The target is the T9SS type A sorting domain-containing protein from a Rhodothermaceae bacterium.

Target sequence: MKIQFRLRSPTGSEETPENGKTDLLGNYPNPFTDATVISYQVGRPSHIVLEVFNTLGQSVRTLADHHHPAGKHTTILNADGLSTGTNSYRLTGDEIAKRTLQYLGK

Starting nanobody binder, numbered sequentially: EVQLVESGGGLVQPGGSLRLSCAASGYSFSILANGWYRQAPGKGREFVAAILSNGQTAYADSVKGRFTISRDNSKNTVYLQMNSLRAEDTAVYYCAADISGPNNRWYWGQGTQVTVSS

Here is the predicted structure of the unmutated complex.
């Protein structure tokens, strides 16, 4: 298993302490053909929007858009309707994080 | 630490059925996702099915309609019901889990062999 680390800076002095910063933890499997599980951390209770974007930067899927308690969360991304190749996903909450994922196509 | 133990593999004829079980110990209320993956000789490990703690599921296209993943939270056990088995389903099947907490690693069982042969 490979662990990826991302360096993140707080957005400012107004951030409250948390047990782990809001961030994307990655997706598995990657690359994928049918579905992948996205894992993410929510540092403090907040409204989270998790979106998937195609290679043209268009939002093609919303995976979450609701209040989350703090902690680790997961969601499923099904490949239906995704473009083959590199897509991206973005978490927006008290932090903003973005990662890429590799869809191999059918 | 979480330990995963698969069972239920074996030899079955084409068209037959098997039910795999994966029992988790150590973290009965902290498992966020379970998955089944398989690896045939000389091939990479491939996704079969996943289930989230909220009940959402996903399947590889090659198994949709034939395999069903389910979870019994009272037993910390995830199941894979495999129907209409084909020779190409022959593989070692691995259970996996993603758990709560700060690390971002998946835990894996040792695998159980499924062989579909006449």
């Amino acid at each position: 298993m490979k662990i990826q680390f991302r360096l993140r800076s707080p957005t400012g002095s107004e951030e409250t302490p948390e047990n782990g910063k809001t961030d994307l933890l990655g997706n598995y499997p990657n690359p994928f053909t049918d579905a992948t599980v996205i894992s993410y951390q929510v540092g403090r209770p907040s409204h989270i929007v998790l979106e998937v974007f195609n290679t043209l930067g268009q939002s093609v899927r919303t995976l979450a858009d609701h209040h989350h308690p703090a902690g680790k969360h997961t969601t499923i991304l099904n490949a239906d309707g995704l473009s083959t190749g590199t897509n991206s996903y973005r978490l927006t909450g008290d932090e903003i994080a973005k990662r890429t994922l590799q869809y191999l196509g059918k | 630490e979480v330990q995963l133990v698969e069972s239920g593999g074996g030899l079955v004829q084409p068209g037959g059925s098997l039910r795999l079980s994966c029992a988790a110990s150590g973290y009965s209320f902290s498992i966020l996702a379970n998955g089944w993956y398989r690896q045939a000789p000389g091939k990479g490990r491939e996704f079969v099915a996943a289930i989230l703690s909220n009940g959402q599921t996903a399947y590889a296209d090659s198994v949709k309609g034939r395999f069903t993943i389910s979870r019994d939270n009272s037993k910390n056990t995830v199941y894979l019901q495999m129907n209409s088995l084909r020779a190409e389903d022959t593989a070692v099947y691995y259970c996996a889990a993603d758990i709560s907490g700060p690390n971002n690693r998946w835990y894996w069982g040792q695998g159980t062999q499924v062989t579909v042969s006449s």

All structures and outcomes here are computed predictions, plausible but unverified by measurement.

## Variant 1

Is a binder with L to S at position 32 (CDR1) and R to K at position 105 (CDR3) stronger?

Result: No, it is predicted to be far weaker, with no reliable placement. L32 lies against target K72 and T74, while R105 has no lasting contact. Losing leucine's bulk may be responsible, but the swaps come together.

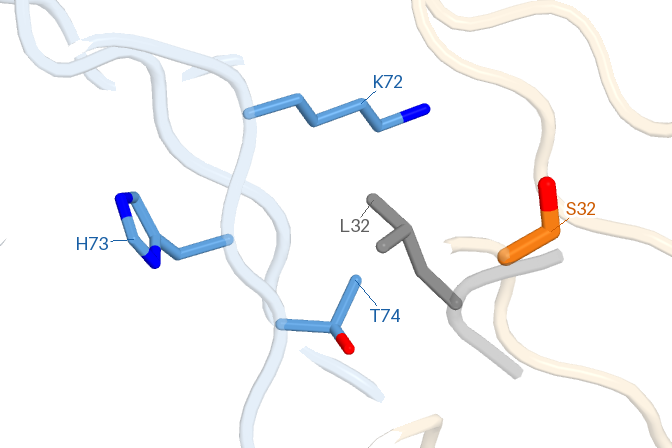
L to S at position 32 near target K72 and T74, with old side chains gray, new ones orange and target residues blue. Dashes in these pictures mark polar contacts in a single prediction; a bond that most other predictions lack is treated as absent in the text.

## Variant 2

Would N to L at position 104 (CDR3) help or hurt the interaction?

Result: Help, the model predicts. N104 touches target L25 and hydrogen-bonds to its backbone. Leucine gives up that bond but rests against both L25 and G26, suggesting that nonpolar contact suits this patch. The swap is kept.

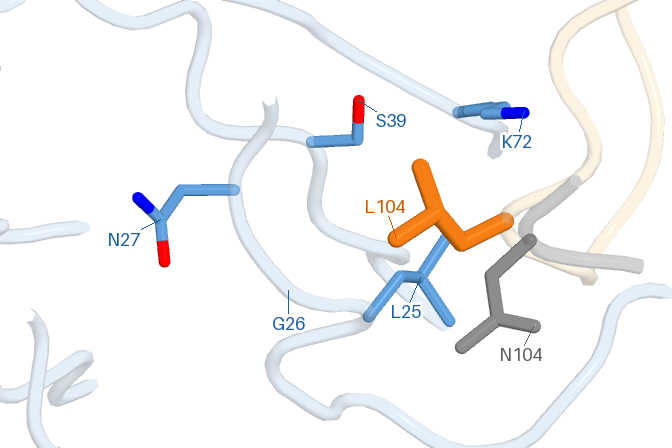
N to L at position 104 near target L25 and G26.

## Variant 3

Do S to I at position 100 and P to Q at position 102, both in CDR3, weaken or strengthen the association?

Result: They are predicted to weaken it greatly. S100 grazes target K72, and P102 grazes G20, L25 and Q41. The variant finds no dependable fit, and neither swap can be singled out.

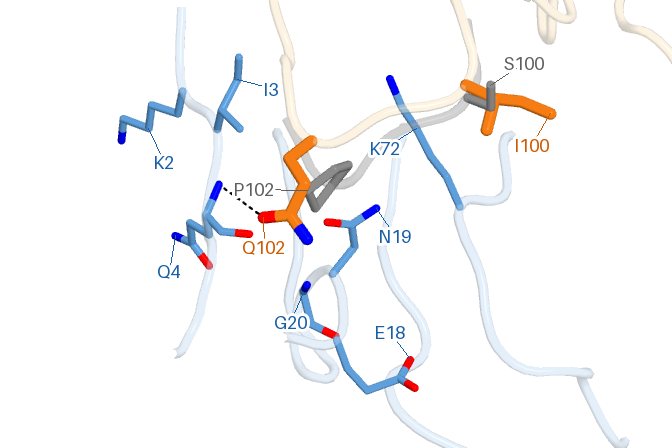
S to I at position 100 and P to Q at position 102 near target G20 and K72.

## Variant 4

Suppose Y to V at position 27 and F to R at position 29 were introduced into CDR1. What would happen to binding?

Result: It is expected to weaken sharply. Neither position holds a target contact before or after, so their contacts offer no explanation. The binder shifts, perhaps because the aromatic rings support the loop's shape.

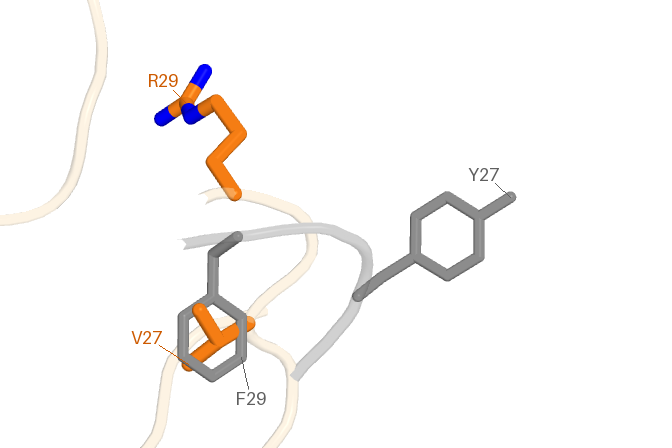
Y to V at position 27 and F to R at position 29, with no target residue nearby.

## Variant 5

How does S to D at position 100 in CDR3 alter the interaction?

Result: The predicted interaction is diminished. Aspartate, like serine, only brushes target K72 and forms no salt bridge. The contacts leave the decline unexplained.

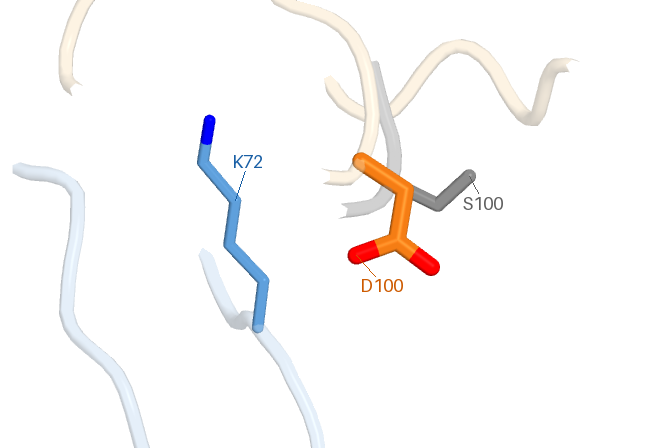
S to D at position 100 near target K72.

## Variant 6

Is a binder with L to I at both position 32 (CDR1) and position 104 (CDR3) stronger?

Result: No, it is predicted to be much weaker and cannot be placed reliably. L32 meets target K72 and T74, and L104 meets L25 and G26. Isoleucine is similarly nonpolar but branches nearer the backbone, so shape may matter at either site.

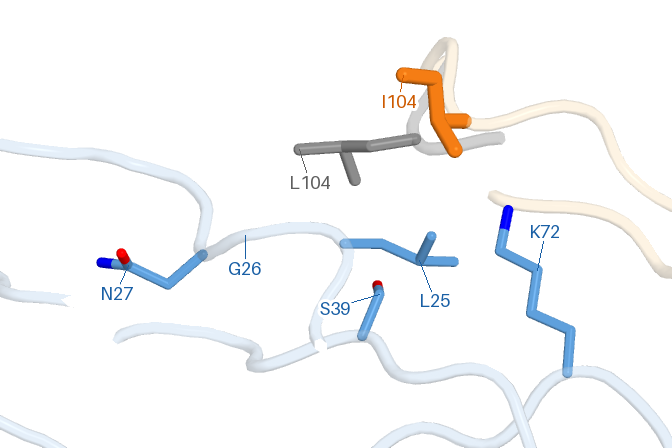
L to I at position 104 near target L25 and G26.

## Variant 7

Would Q to L at position 56 (CDR2) help or hurt?

Result: Hurt badly, by prediction. Q56 lies against target I76, yet with leucine the model finds no convincing complex. Glutamine's reach and polar tip may both matter, even beside a nonpolar residue.

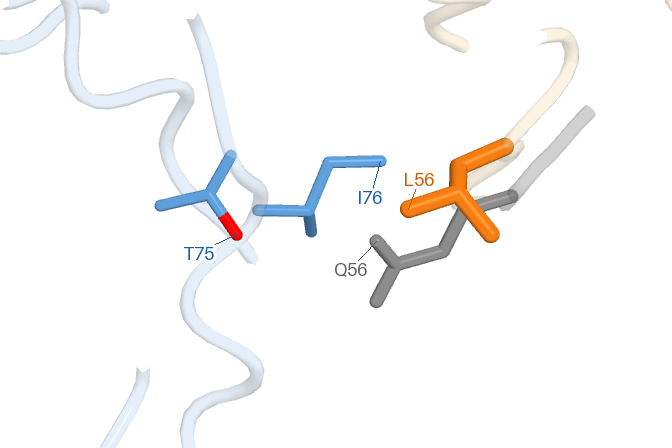
Q to L at position 56 near target T75 and I76.

## Variant 8

Does L to Y at position 32 in CDR1 weaken or strengthen the association?

Result: It weakens it greatly in the model, leaving the binder's placement uncertain. Tyrosine's ring may fit poorly where leucine nestles against target K72 and T74.

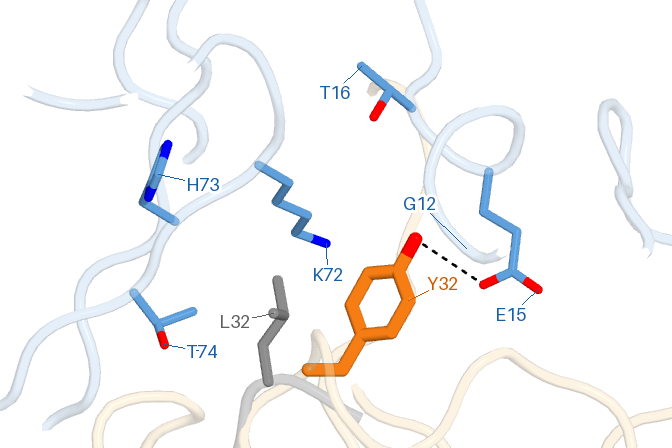
L to Y at position 32 near target K72 and T74.

## Variant 9

Suppose P to A at position 102 were introduced into CDR3. What would happen to binding?

Result: Little change is predicted. Proline's faint contacts with target G20, L25 and Q41 give way to a backbone hydrogen bond with K72, apparently an even trade. The best design so far retains P102.

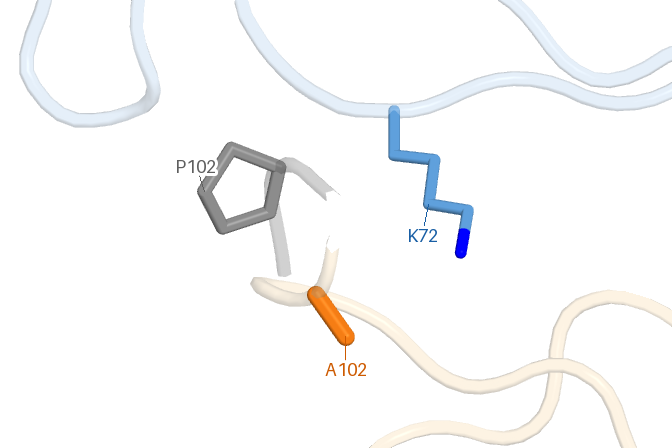
P to A at position 102 near target K72.

## Variant 10

How does S to R at position 100 in CDR3 alter the interaction?

Result: The predicted interaction is greatly diminished, and no clear binding arrangement emerges. Arginine brings bulk and positive charge near target K72. Since aspartate also loses, this spot may simply favor a small, neutral residue.

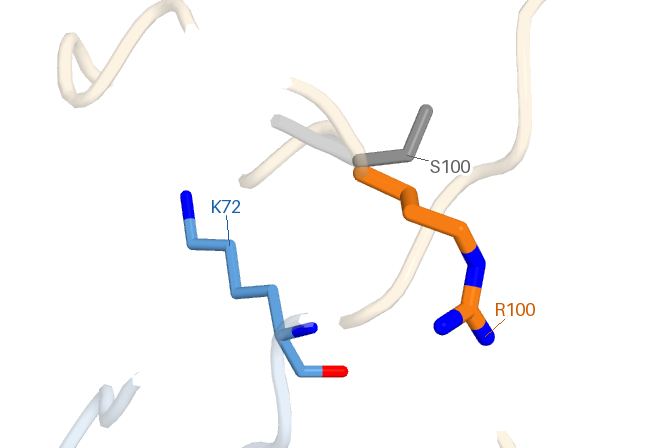
S to R at position 100 near target K72.

## Variant 11

Is a binder with S to D at position 53 and N to S at position 54, both in CDR2, stronger?

Result: Yes, it is predicted to be stronger. Neither original residue holds a target contact. D53 now brushes target T74 while S54 stays clear, too little to explain the gain. Both swaps are kept.

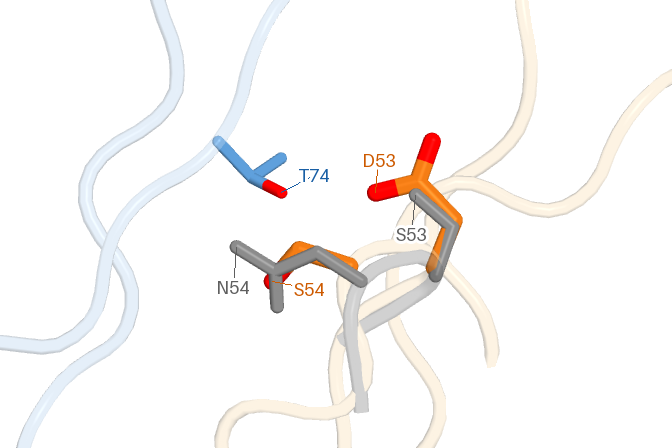
S to D at position 53 and N to S at position 54 near target T74.

## Variant 12

Would L to E at position 32 in CDR1 help or hurt?

Result: Hurt considerably, the model predicts. Glutamate still touches target K72, without a salt bridge, but loses leucine's contact and backbone hydrogen bond with T74. Binder A60 newly meets target D34, which apparently cannot compensate.

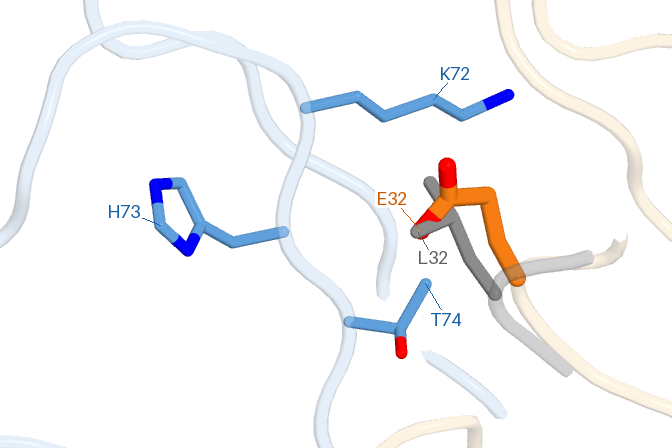
L to E at position 32 near target K72 and T74.

## Variant 13

Does W to A at position 106 (CDR3) weaken or strengthen the association?

Result: It is predicted to weaken it severely, with no trustworthy fit. Tryptophan's broad ring covers target Y28 and V37, and alanine probably leaves this hydrophobic patch exposed.

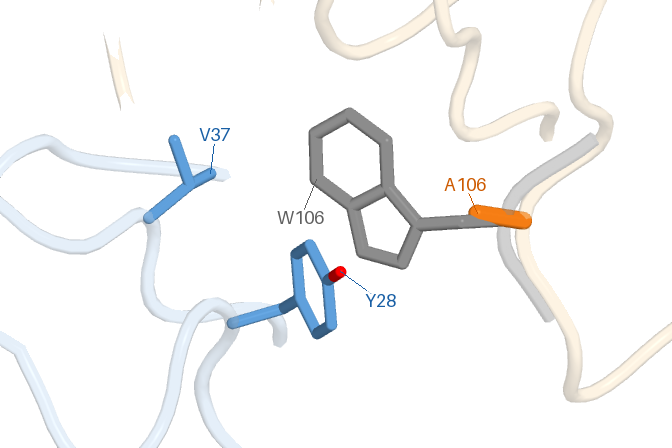
W to A at position 106 near target Y28 and V37.

## Variant 14

Suppose D to L at position 98 were introduced into CDR3. What would happen to binding?

Result: It is expected to improve, and the swap is kept. D98 hydrogen-bonds to target S39 and forms a salt bridge with K72, whereas leucine only skims S39 and T74. Binder L32, I99 and N103 lose backbone hydrogen bonds, but G101 gains one to K72, Q56 bonds to the I76 backbone, and A60 meets D34. The benefit may come from this rearrangement, or from no longer shielding a charge from water.

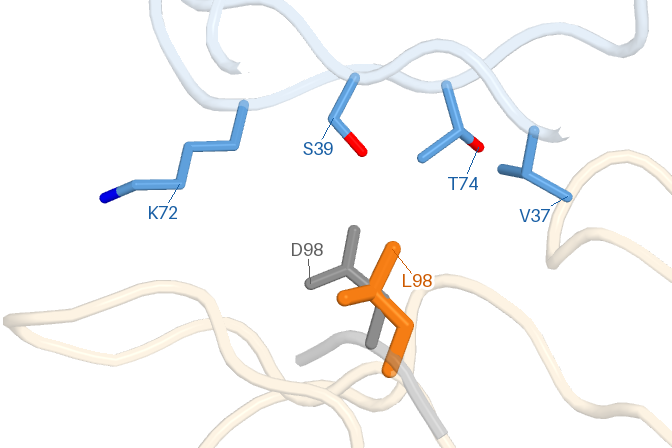
D to L at position 98 near target S39, K72 and T74.

## Variant 15

How do S to R at position 28 and L to D at position 32, both in CDR1, alter the interaction?

Result: The predicted interaction is much diminished. R28 loses serine's faint touch on target M1. D32 leaves K72 and only grazes T74, consistent with a need for leucine, although the swaps are not separated.

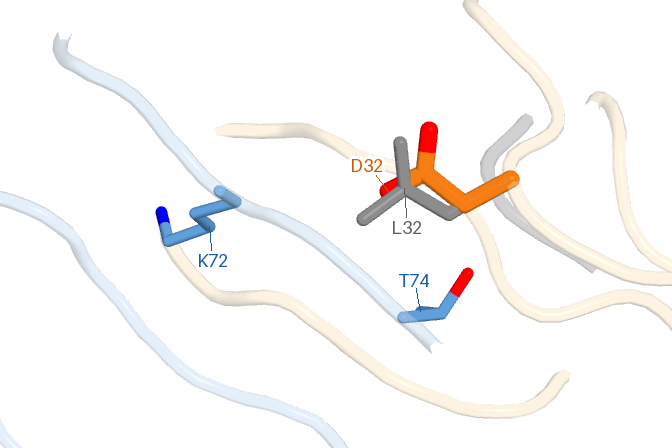
L to D at position 32 near target K72 and T74.

## Variant 16

Is a binder with Y to Q at position 59 (CDR2) and S to M at position 100 (CDR3) stronger?

Result: No, it is predicted to be far weaker. Q59 loses tyrosine's light contact with target D34. M100 presses more fully on K72 and binder Q56 bonds to T75, but binder L32 leaves K72, Y37 leaves Y28, and D61 loses its backbone bond to D34. The local gains seem to cost more elsewhere.

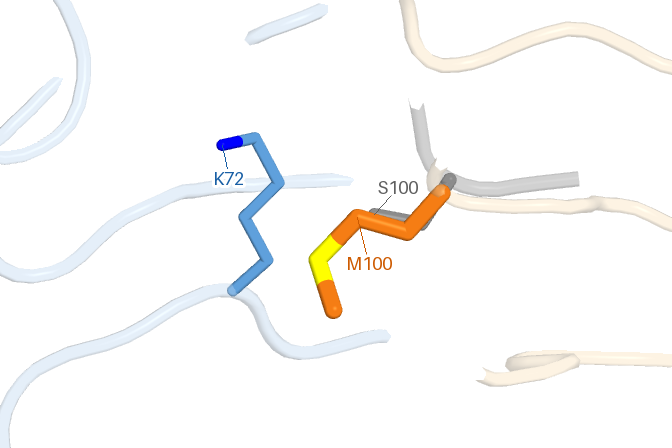
S to M at position 100 near target K72.

## Variant 17

Would S to K at position 28 (CDR1) and L to Y at position 52 (CDR2) help or hurt?

Result: Hurt greatly, by prediction, with no settled placement. S28 only brushes target M1, while L52 sits against V37, T74, T75 and I76. Tyrosine may crowd that site, though lysine could contribute.

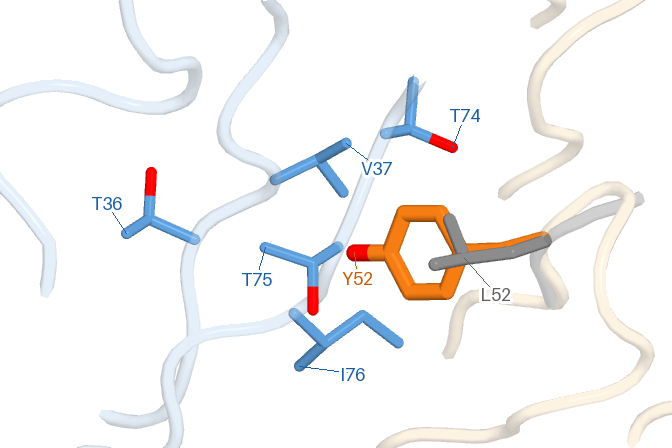
L to Y at position 52 near target V37 and T74 to I76.

## Variant 18

Do Q to N at position 56 (CDR2) and L to I at position 98 (CDR3) weaken or strengthen the association?

Result: They weaken it greatly in the model. The shorter N56 loses the hydrogen bond to target I76 and hardly reaches it, while I98 skims V37 as well as S39 and T74. The binder shifts: L32 regains its bond to T74 and L104 meets S39, but L52 leaves V37. Either swap could be responsible.

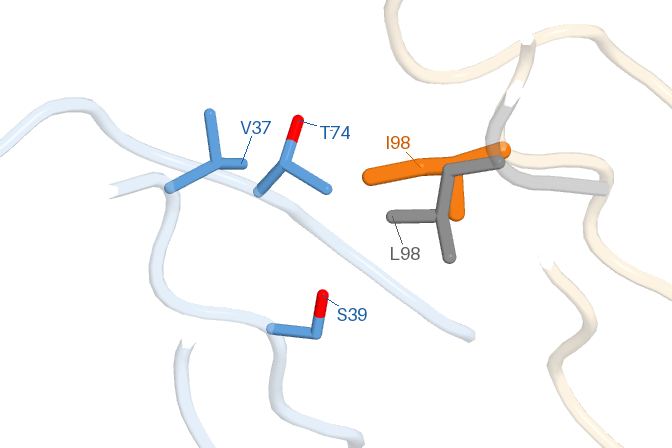
L to I at position 98 near target V37, S39 and T74.

## Variant 19

Suppose L to T at position 52 and Y to H at position 59 were introduced into CDR2. What would happen to binding?

Result: It is expected to improve, and both swaps are kept. T52 releases target V37 but holds T74 to I76, and H59 no longer brushes D34. Binder L32 regains its backbone bond to T74 and Q56 adds a hydrogen bond to T75, while G101 loses its bond to K72. Smaller threonine may let this strand sit closer, but neither swap is tested alone.

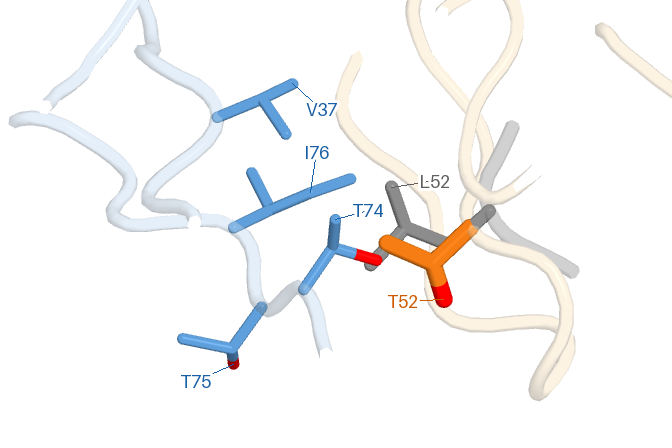
L to T at position 52 near target V37 and T74 to I76.

## What the target wants

The best design overall is variant 19, predicted to bind far better than the start. It carries T52, D53, S54, H59, L98 and L104.

Final sequence: EVQLVESGGGLVQPGGSLRLSCAASGYSFSILANGWYRQAPGKGREFVAAITDSGQTAHADSVKGRFTISRDNSKNTVYLQMNSLRAEDTAVYYCAALISGPNLRWYWGQGTQVTVSS

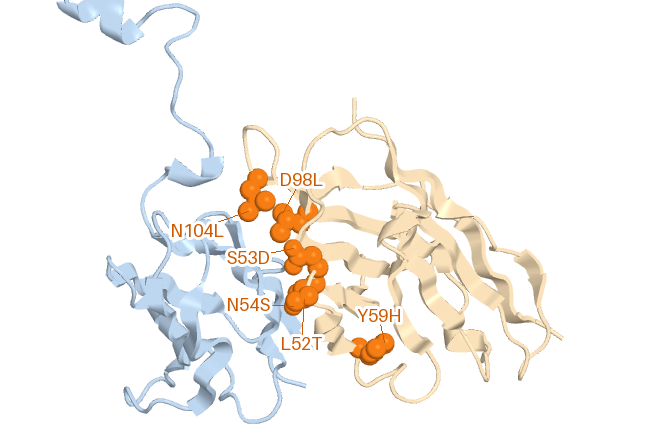
The final complex, with the target pale blue, the binder pale orange and changed side chains as orange spheres.

Along the target's K72 to I76 stretch, the predictions favor leucine at binder position 32, a modest side chain such as threonine at 52, and glutamine's long, hydrogen-bonding side chain at 56. Nearby, leucine is preferred to aspartate at 98, and small, neutral serine to every alternative tried at 100.

Over target L25, Y28 and V37, they favor nonpolar cover from binder L104 and W106. Framework residues Y37 and W108 also meet Y28, while F47, A60 and D61 meet D34, though none of these is varied.

The predictions argue against replacing L32, Q56 or W106, enlarging position 100, or removing the aromatic pair Y27 and F29. They also discourage adding acids merely to pair with target K72, since none tried at 32 or 100 helps.